The target is a DUF600 family protein from unclassified Agarivorans, possibly a single domain of it.

Target sequence: MDQNSVELLQKIFEIIDSDLSSKGFDYLRFEYSCLRWDGLGMKECSLTFHDDEGLHEDCSIEDHKIHFLFDDLHREMKDRGEDWKSCFIIFEQGKVKTRFGYEENPPPW

Starting antibody Fv, with VH and VL each numbered sequentially: VH: EVKLLESGPGLVAPSESLSITCTISGFSLTSNAVSWIRQPPGKGLEWLGVITSGGGTYFNSLFKSRLSITRDNSKSQVFLEMDSLQTDDTAMYYCAKVRFGAGLDYWGQGTSVTVSS VL: EIVMTQSPKFMSTSIGDRVNITCKATQNVGSYVTWYQQKPGQSPQALIFLADFRETGVPARFTGSGSGTDFTLTINNVKSEDLADYFCLQSYGYQATFGSGTKLEIK

Computed backbone of the complex, before any changes:
């Protein structure tokens, strides 16, 4: 993965971390997904996290810059031939793992 | 805490219909899909279908003509209906929460359904 | 429809051993495979999602690998509590499909 894409992922992580911290959550793990249906002009993103009390869902992120950062990430990677349709960001105990899916369409559900 | 709980009839006569209710808590049906799975005694898992967060449905093609999945978001309930049951439809029936784009993450305890005259 | 061919059907092993369970898809499913453990009398529980990401609370001795069509669940240092059935699931298609399952027995 190129340096520009790495920097964009770092900024995305920082927005998610800052949002959860500002809300007082001491999370152990978060999972962020973004699925794209480019033929329909649609995308869907989801944030969940785990803390000592369990799973928290339906979490919104107040900082709208995250949407532009994902668009920039997609554009940067697509320009290098990596036209992903799904992106999964998993953070656990100080480590970030990402998975990109390049199939013609993301999973339908 | 995420929870799913199946409730069904237990015993169904052959050729009759099955209705099972999945009651969920700890997540929203408008943000999460719910899938149905069954397991005949001593056998493997069979995926039956899913209702998506938007309310659309997809079914296993082997069962599609006999299945209906609906929901009531205000009651946090998902409903499975299956028609024309036969003895080989005897199984444990599960509902499970979908992790968006990534399979099933939480399962109910299951409800046993026996098809017998 | 996408078929998941799972092997072996049965595995008998000893505590401390390493076990490999495989699933092969009839079509490219990317990384959209989840592995489940089902202990006797219990519901299935997710172990590994997206082919190689461990669920919260799953011991590190469980690892997943593969992408596309060939997937492996590896259990290192098998313990008595690993007695269970194991299933893969592909969830890339409109219809998800389970593998036929692997029964793991501990000697």
């Amino acid at each position: 993965m190129d340096q520009n894409s790495v920097e964009l992922l770092q900024k995305i992580f920082e927005i998610i971390d800052s949002d959860l911290s500002s809300k007082g959550f001491d999370y152990l793990r978060f999972e962020y997904s973004c699925l794209r249906w480019d033929g329909l002009g649609m995308k869907e993103c989801s944030l969940t996290f785990h803390d000592d009390e369990g799973l928290h869902e339906d979490c919104s992120i107040e900082d709208h810059k995250i949407h532009f950062l994902f668009d920039d990430l997609h554009r940067e990677m697509k320009d290098r031939g990596e036209d992903w349709k799904s992106c999964f960001i998993i953070f656990e105990q100080g480590k970030v793992k990402t998975r990109f899916g390049y199939e013609e369409n993301p999973p339908p559900w | 805490e995420v929870k799913l709980l199946e409730s069904g009839p237990g015993l169904v006569a052959p050729s009759e219909s099955l209705s099972i209710t999945c009651t969920i808590s700890g997540f929203s049906l408008t943000s999460n899909a719910v899938s149905w799975i069954r397991q005949p005694p001593g056998k493997g898992l069979e995926w039956l279908g899913v209702i998506t967060s938007g309310g659309g449905t997809y079914f296993n093609s082997l069962f599609k003509s006999r299945l209906s999945i609906t929901r009531d978001n205000s009651k946090s309930q998902v409903f499975l209906e299956m028609d024309s049951l036969q003895t080989d439809d005897t199984a444990m029936y599960y509902c499970a929460k979908v992790r968006f784009g990534a399979g099933l993450d939480y399962w109910g305890q299951g409800t046993s359904v026996t098809v017998s005259s | 429809e996408i078929v998941m061919t799972q092997s072996p059907k049965f595995m008998s092993t000893s505590i401390g051993d390493r076990v490999n369970i495989t699933c092969k898809a009839t079509q490219n499913v990317g990384s959209y495979v989840t592995w489940y453990q089902q202990k006797p009398g219990q519901s299935p529980q997710a172990l590994i999602f997206l082919a190689d990401f461990r669920e919260t609370g799953v011991p590190a001795r469980f690892t997943g690998s593969g992408s596309g069509t060939d997937f492996t669940l590896t259990i290192n240092n098998v313990k008595s509590e690993d007695l269970a059935d194991y299933f893969c699931l592909q969830s890339y298609g409109y219809q998800a499909t389970f593998g036929s399952g692997t029964k793991l027995e501990i000697k």

All structures here are modeled, so every binding effect is a prediction rather than a measurement.

Problem: VH Phe100 rests against target Leu35 and Glu44. True or false: VH F100L is predicted to favor binding over the starting design.

Solution: True, and this design becomes the running best. Leucine keeps both contacts and adds target Cys45 and Ser46, probably because it fits this strand surface better than a flat ring.

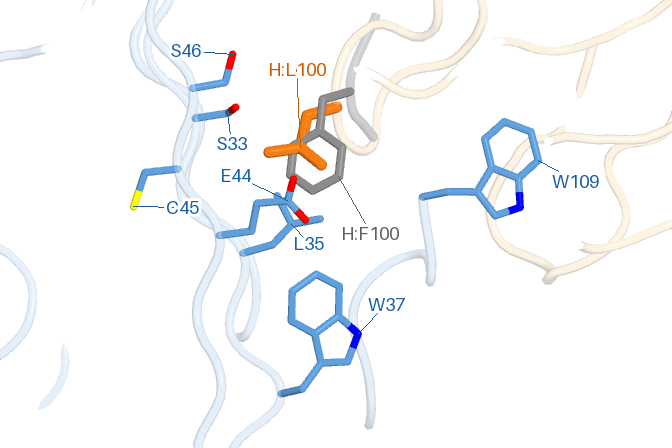
VH F100L near target Leu35, Glu44, Cys45 and Ser46, with the old side chain gray, the new one orange and the target blue. The close-ups each come from a single predicted structure, whose polar contacts are dashed; only those that persist from model to model count as bonds in the text.

Problem: VH Arg99 forms a salt bridge with target Glu31, while VL Tyr32 touches target Ser86, Phe88 and Pro107. What do VH R99K and VL Y32W do to predicted affinity?

Solution: They lower it sharply, and no reliable complex emerges. Lysine's shorter reach or tryptophan's bulk could be responsible.

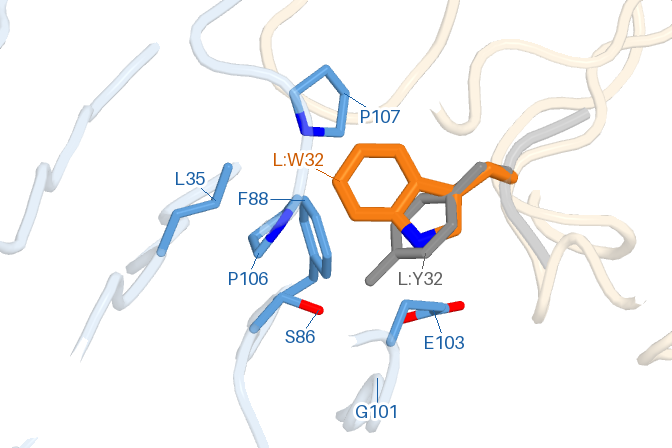
VL Y32W near target Ser86, Phe88 and Pro107.

Problem: VH Phe27 contacts target Glu57, and VL Tyr92 contacts target Glu103 and Asn105. Would VH F27R with VL Y92S be preferred over the running best?

Solution: No; neither is predicted to bind better. Both new residues only graze the target, but VL Tyr32 picks up target Glu103, perhaps compensating.

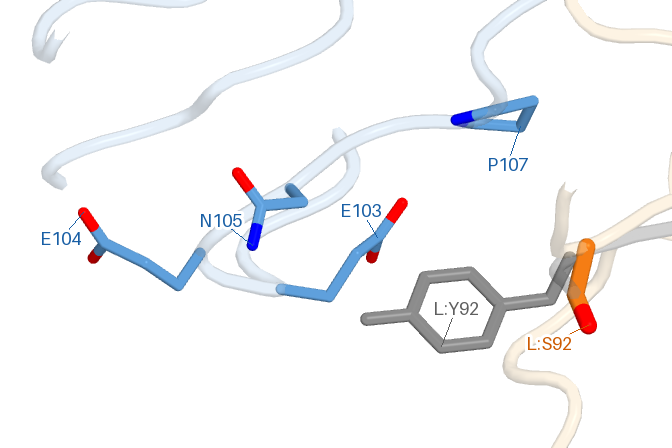
VL Y92S near target Glu103, Asn105 and Pro107.

Problem: VL Ala96 lies against target Trp109. With VL A96R, would the modeled complex be more or less stable?

Solution: Much less stable, with no dependable binding geometry. A long, charged side chain probably cannot fit beside the tryptophan.

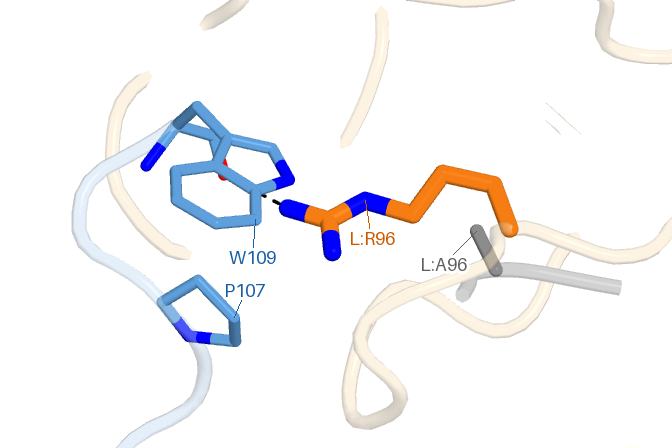
VL A96R near target Pro107 and Trp109.

Problem: VL Ser31 skims target Arg99, and VL Ser91 skims target Pro107 and Trp109. Could VL S31Y with VL S91Y weaken the interaction?

Solution: Yes, the prediction is weaker. The tyrosines press on those same residues, but VL Tyr32 loses target Phe88 and hydrogen bonds disappear elsewhere. The added bulk may displace neighbors.

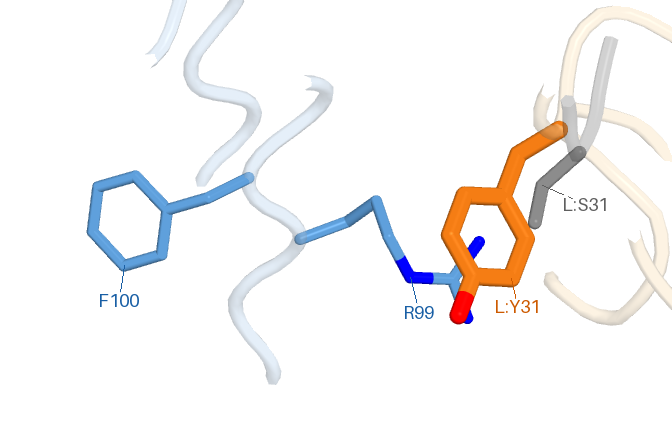
VL S31Y near target Arg99 and Phe100.

Problem: VH Asn32 hydrogen-bonds to target Asp58, and VH Leu100 covers target Leu35 and Glu44 through Ser46. True or false: VH N32F with VH L100G should favor binding.

Solution: False; predicted binding falls steeply, with no trustworthy placement. Losing either the hydrogen bond or leucine's packing could explain it.

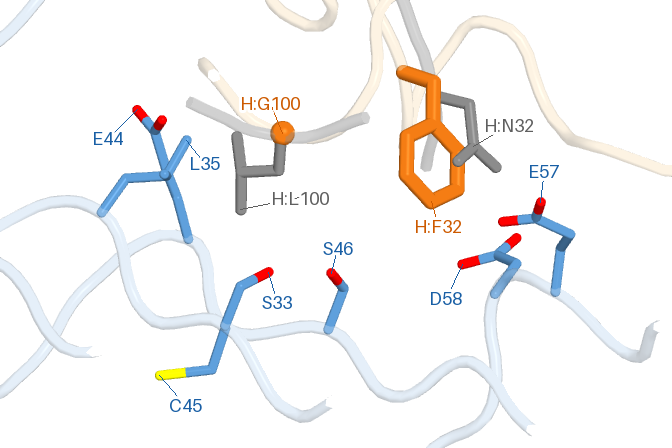
VH N32F and VH L100G near target Leu35, Glu44 and Asp58.

Problem: Framework residue VL Phe49 sits against target Ile90. What does VL F49E do to predicted affinity?

Solution: It lowers it greatly, leaving the binding mode uncertain. A charged carboxylate is probably a poor partner for this hydrophobic spot.

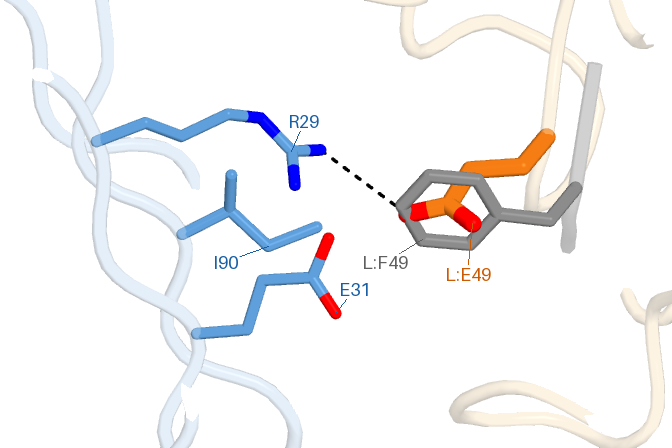
VL F49E near target Arg29, Glu31 and Ile90.

Problem: VH Gly101 shares a backbone hydrogen bond with target Trp109. Would VH G101Q be preferred over the running best?

Solution: No, the running best is predicted to bind far better. Glutamine keeps that bond and reaches target Leu35 and Pro107, but the first VH loop loses contacts with target Glu57 and Asp58. A side chain here may shift the whole antibody.

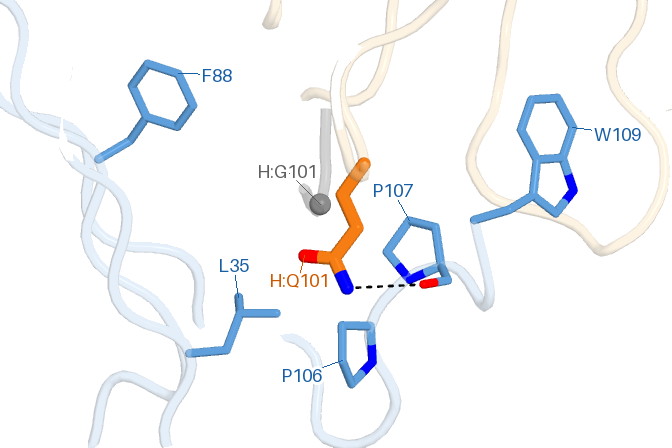
VH G101Q near target Leu35, Pro107 and Trp109.

Problem: VH Asp105 lies near target Glu57, while VL Thr56 hydrogen-bonds to target Arg29 and touches target His50. With VH D105Q and VL T56V, would the complex be more or less stable?

Solution: More stable in the prediction, and both changes join the running best. Glutamine just brushes target Glu57, and valine packs against target Arg29 and His50. Relief of acid-acid repulsion or better packing may help; their shares are unknown.

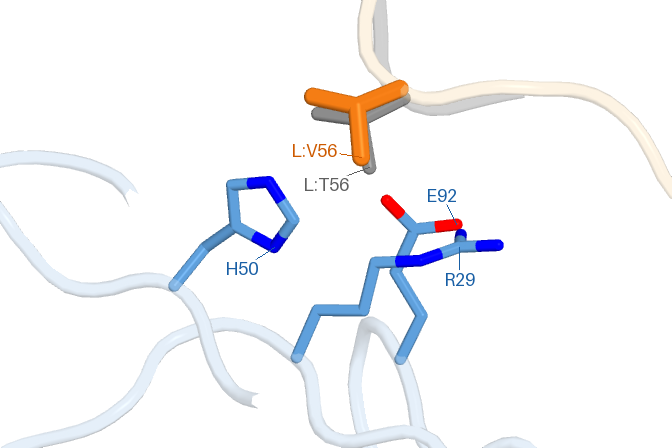
VL T56V near target Arg29 and His50.

Problem: VH Leu100 now contacts target Leu35 and Glu44. Could VH L100V weaken the interaction?

Solution: Yes, it is predicted to weaken it greatly. Valine retains only target Leu35, and the bond from VH Gly101 to target Trp109 disappears. Valine seems too short to span this surface.

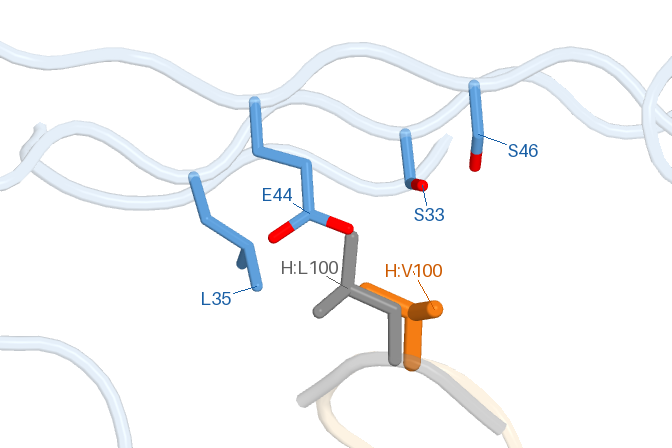
VH L100V near target Leu35 and Glu44.

Problem: VH Arg99 pairs with target Glu31. True or false: VH R99E should favor binding.

Solution: False; predicted binding is far worse, and the model finds no convincing arrangement. Reversing the charge likely turns attraction into repulsion.

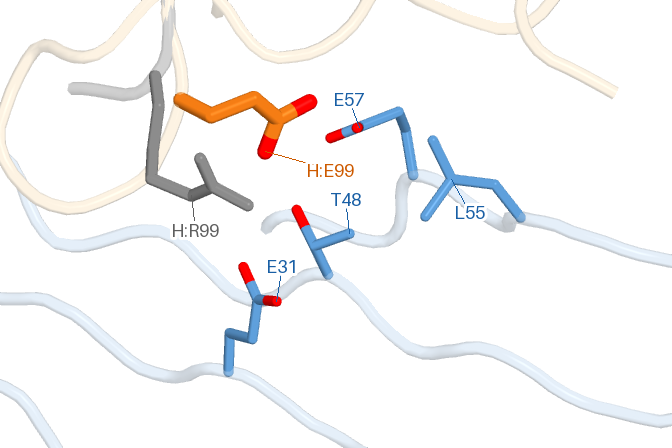
VH R99E near target Glu31 and Glu57.

Problem: VL Phe53 lies across target Ile90, Lys97 and Arg99, while VL Gly93 grazes target Pro108 and Trp109. What do VL F53E and VL G93S do to affinity?

Solution: Nothing meaningful in the prediction, so neither is kept. Glutamate still touches target Ile90 and forms salt bridges with both basic residues, plausibly offsetting the lost ring. Serine's contact stays marginal.

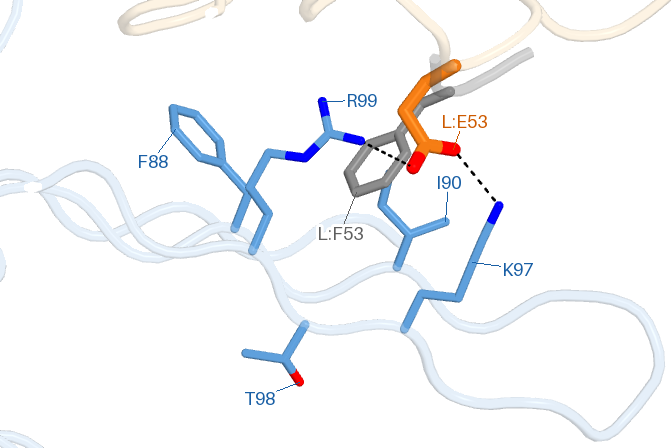
VL F53E near target Ile90, Lys97 and Arg99.

Problem: VL Tyr32 hydrogen-bonds to target Ser86 and contacts target Phe88 and Pro107. Would VL Y32N be preferred over the running best?

Solution: No; predicted binding is similar. Asparagine only brushes target Glu103, but VH Thr52 and VH Leu100 gain contacts with target Trp109, which may make up the loss.

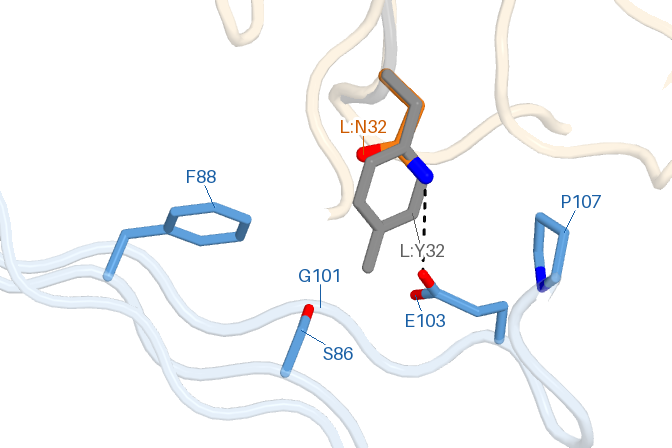
VL Y32N near target Ser86, Phe88 and Glu103.

Problem: VL Leu50 touches target Phe88 and bonds through backbone with target Arg99; VL Ala96 touches target Trp109. With VL L50F and VL A96I, would the modeled complex be more or less stable?

Solution: Far less stable, with no credible docking. Either enlargement could cause crowding, as suspected earlier at VL position 96.

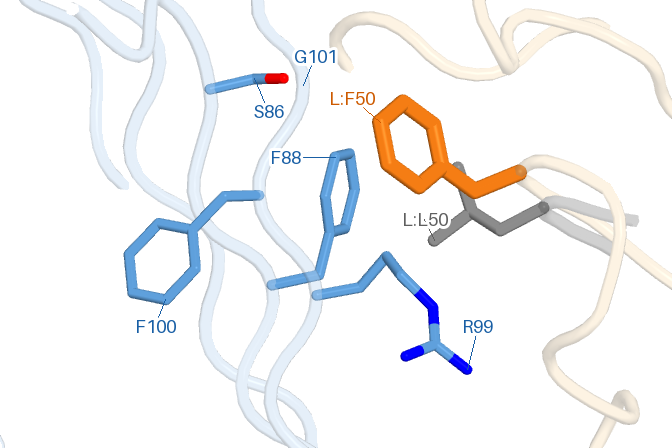
VL L50F near target Phe88 and Arg99.

Problem: VH Tyr58 rests on target Pro108 and Trp109, and VH Gly101 bonds to the latter's backbone. Could VH Y58F with VH G101S weaken the interaction?

Solution: Yes, by a wide predicted margin. Phenylalanine keeps the ring contacts, whereas serine loses the backbone bond. Together with VH G101Q, this suggests glycine matters, though the missing tyrosine hydroxyl may contribute.

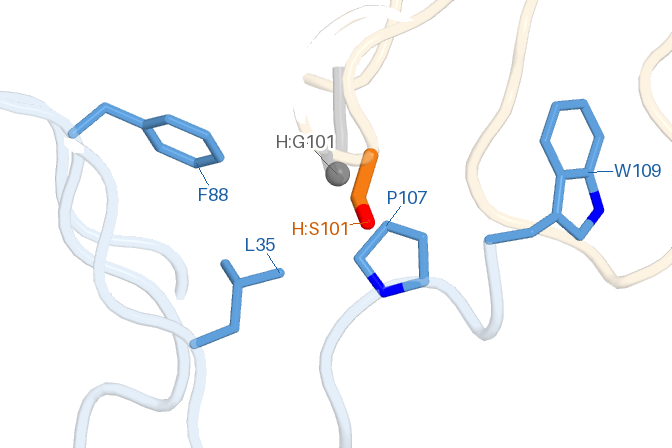
VH G101S near target Leu35, Pro107 and Trp109.

Problem: VL Gly30 grazes target Glu103, and VL Arg54 makes a backbone hydrogen bond with target Arg29. True or false: VL G30N with VL R54Y is predicted to favor binding.

Solution: True, and both enter the running best. Their own contacts are unchanged and do not explain the gain, though VH Leu100 adds contacts with target Ser33 and Cys45.

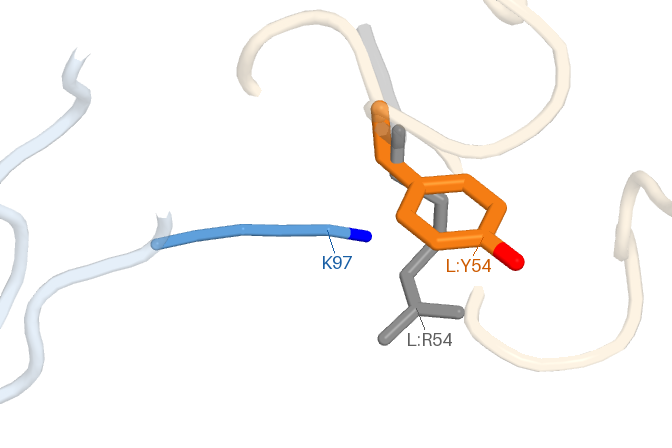
VL R54Y near target Lys97.

Problem: VH Leu100 spans target Ser33, Leu35 and Glu44 through Ser46; VL Tyr92 contacts target Glu103, Asn105 and Pro107. What do VH L100Y and VL Y92R do to predicted affinity?

Solution: They lower it markedly. The new tyrosine holds only target Leu35, and arginine merely skims target Pro107 and Pro108. A poorly fitting ring is plausible, but neither change is tested alone.

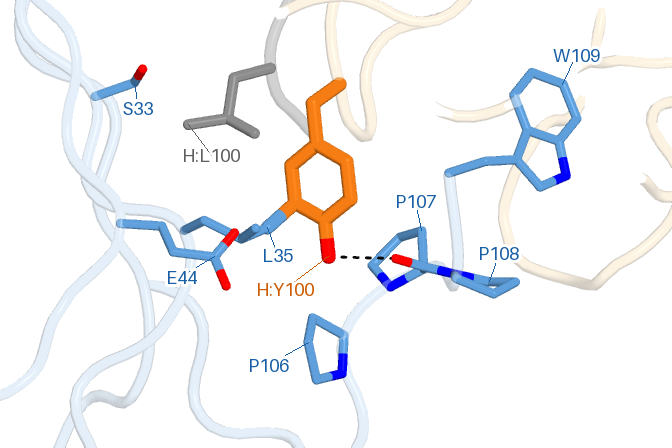
VH L100Y near target Ser33, Leu35 and Glu44.

The overall best design carries VH F100L and D105Q with VL G30N, R54Y and T56V. It is predicted to bind far better than the start, through a confidently modeled interface.

Final sequence: VH: EVKLLESGPGLVAPSESLSITCTISGFSLTSNAVSWIRQPPGKGLEWLGVITSGGGTYFNSLFKSRLSITRDNSKSQVFLEMDSLQTDDTAMYYCAKVRLGAGLQYWGQGTSVTVSS VL: EIVMTQSPKFMSTSIGDRVNITCKATQNVNSYVTWYQQKPGQSPQALIFLADFYEVGVPARFTGSGSGTDFTLTINNVKSEDLADYFCLQSYGYQATFGSGTKLEIK

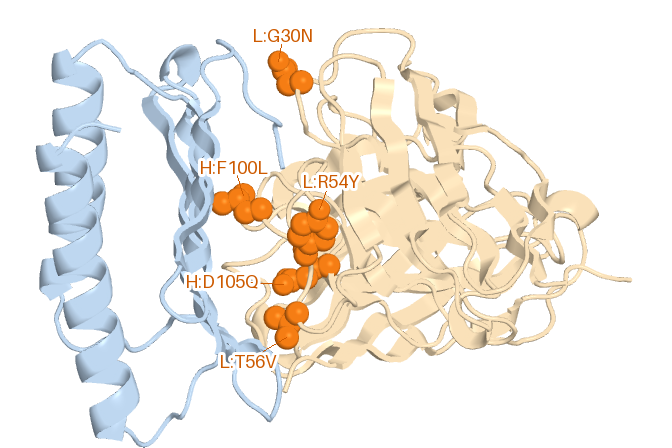
The final complex, with the target pale blue, the binder pale orange and the changed side chains as orange spheres.

The predictions favor a binder that surrounds target Trp109 with VH Trp47, Val50, Tyr58 and Val98, while keeping a small alanine at VL 96 and glycine at VH 101. On the target's strands, they favor leucine at VH 100 over Leu35, arginine at VH 99 opposite Glu31, and hydrophobic VL Phe49 and Leu50 against Ile90 and Phe88. Neutral VH Gln105 near target Glu57 and VL Val56 beside target His50 are favored as a pair, as are VL Asn30 and Tyr54.

VL positions 32, 53 and 92 appear more forgiving of certain polar replacements. The models argue against extra bulk around target Trp109, a shorter or aromatic side chain at VH 100, and acids at VH 99 or VL 49.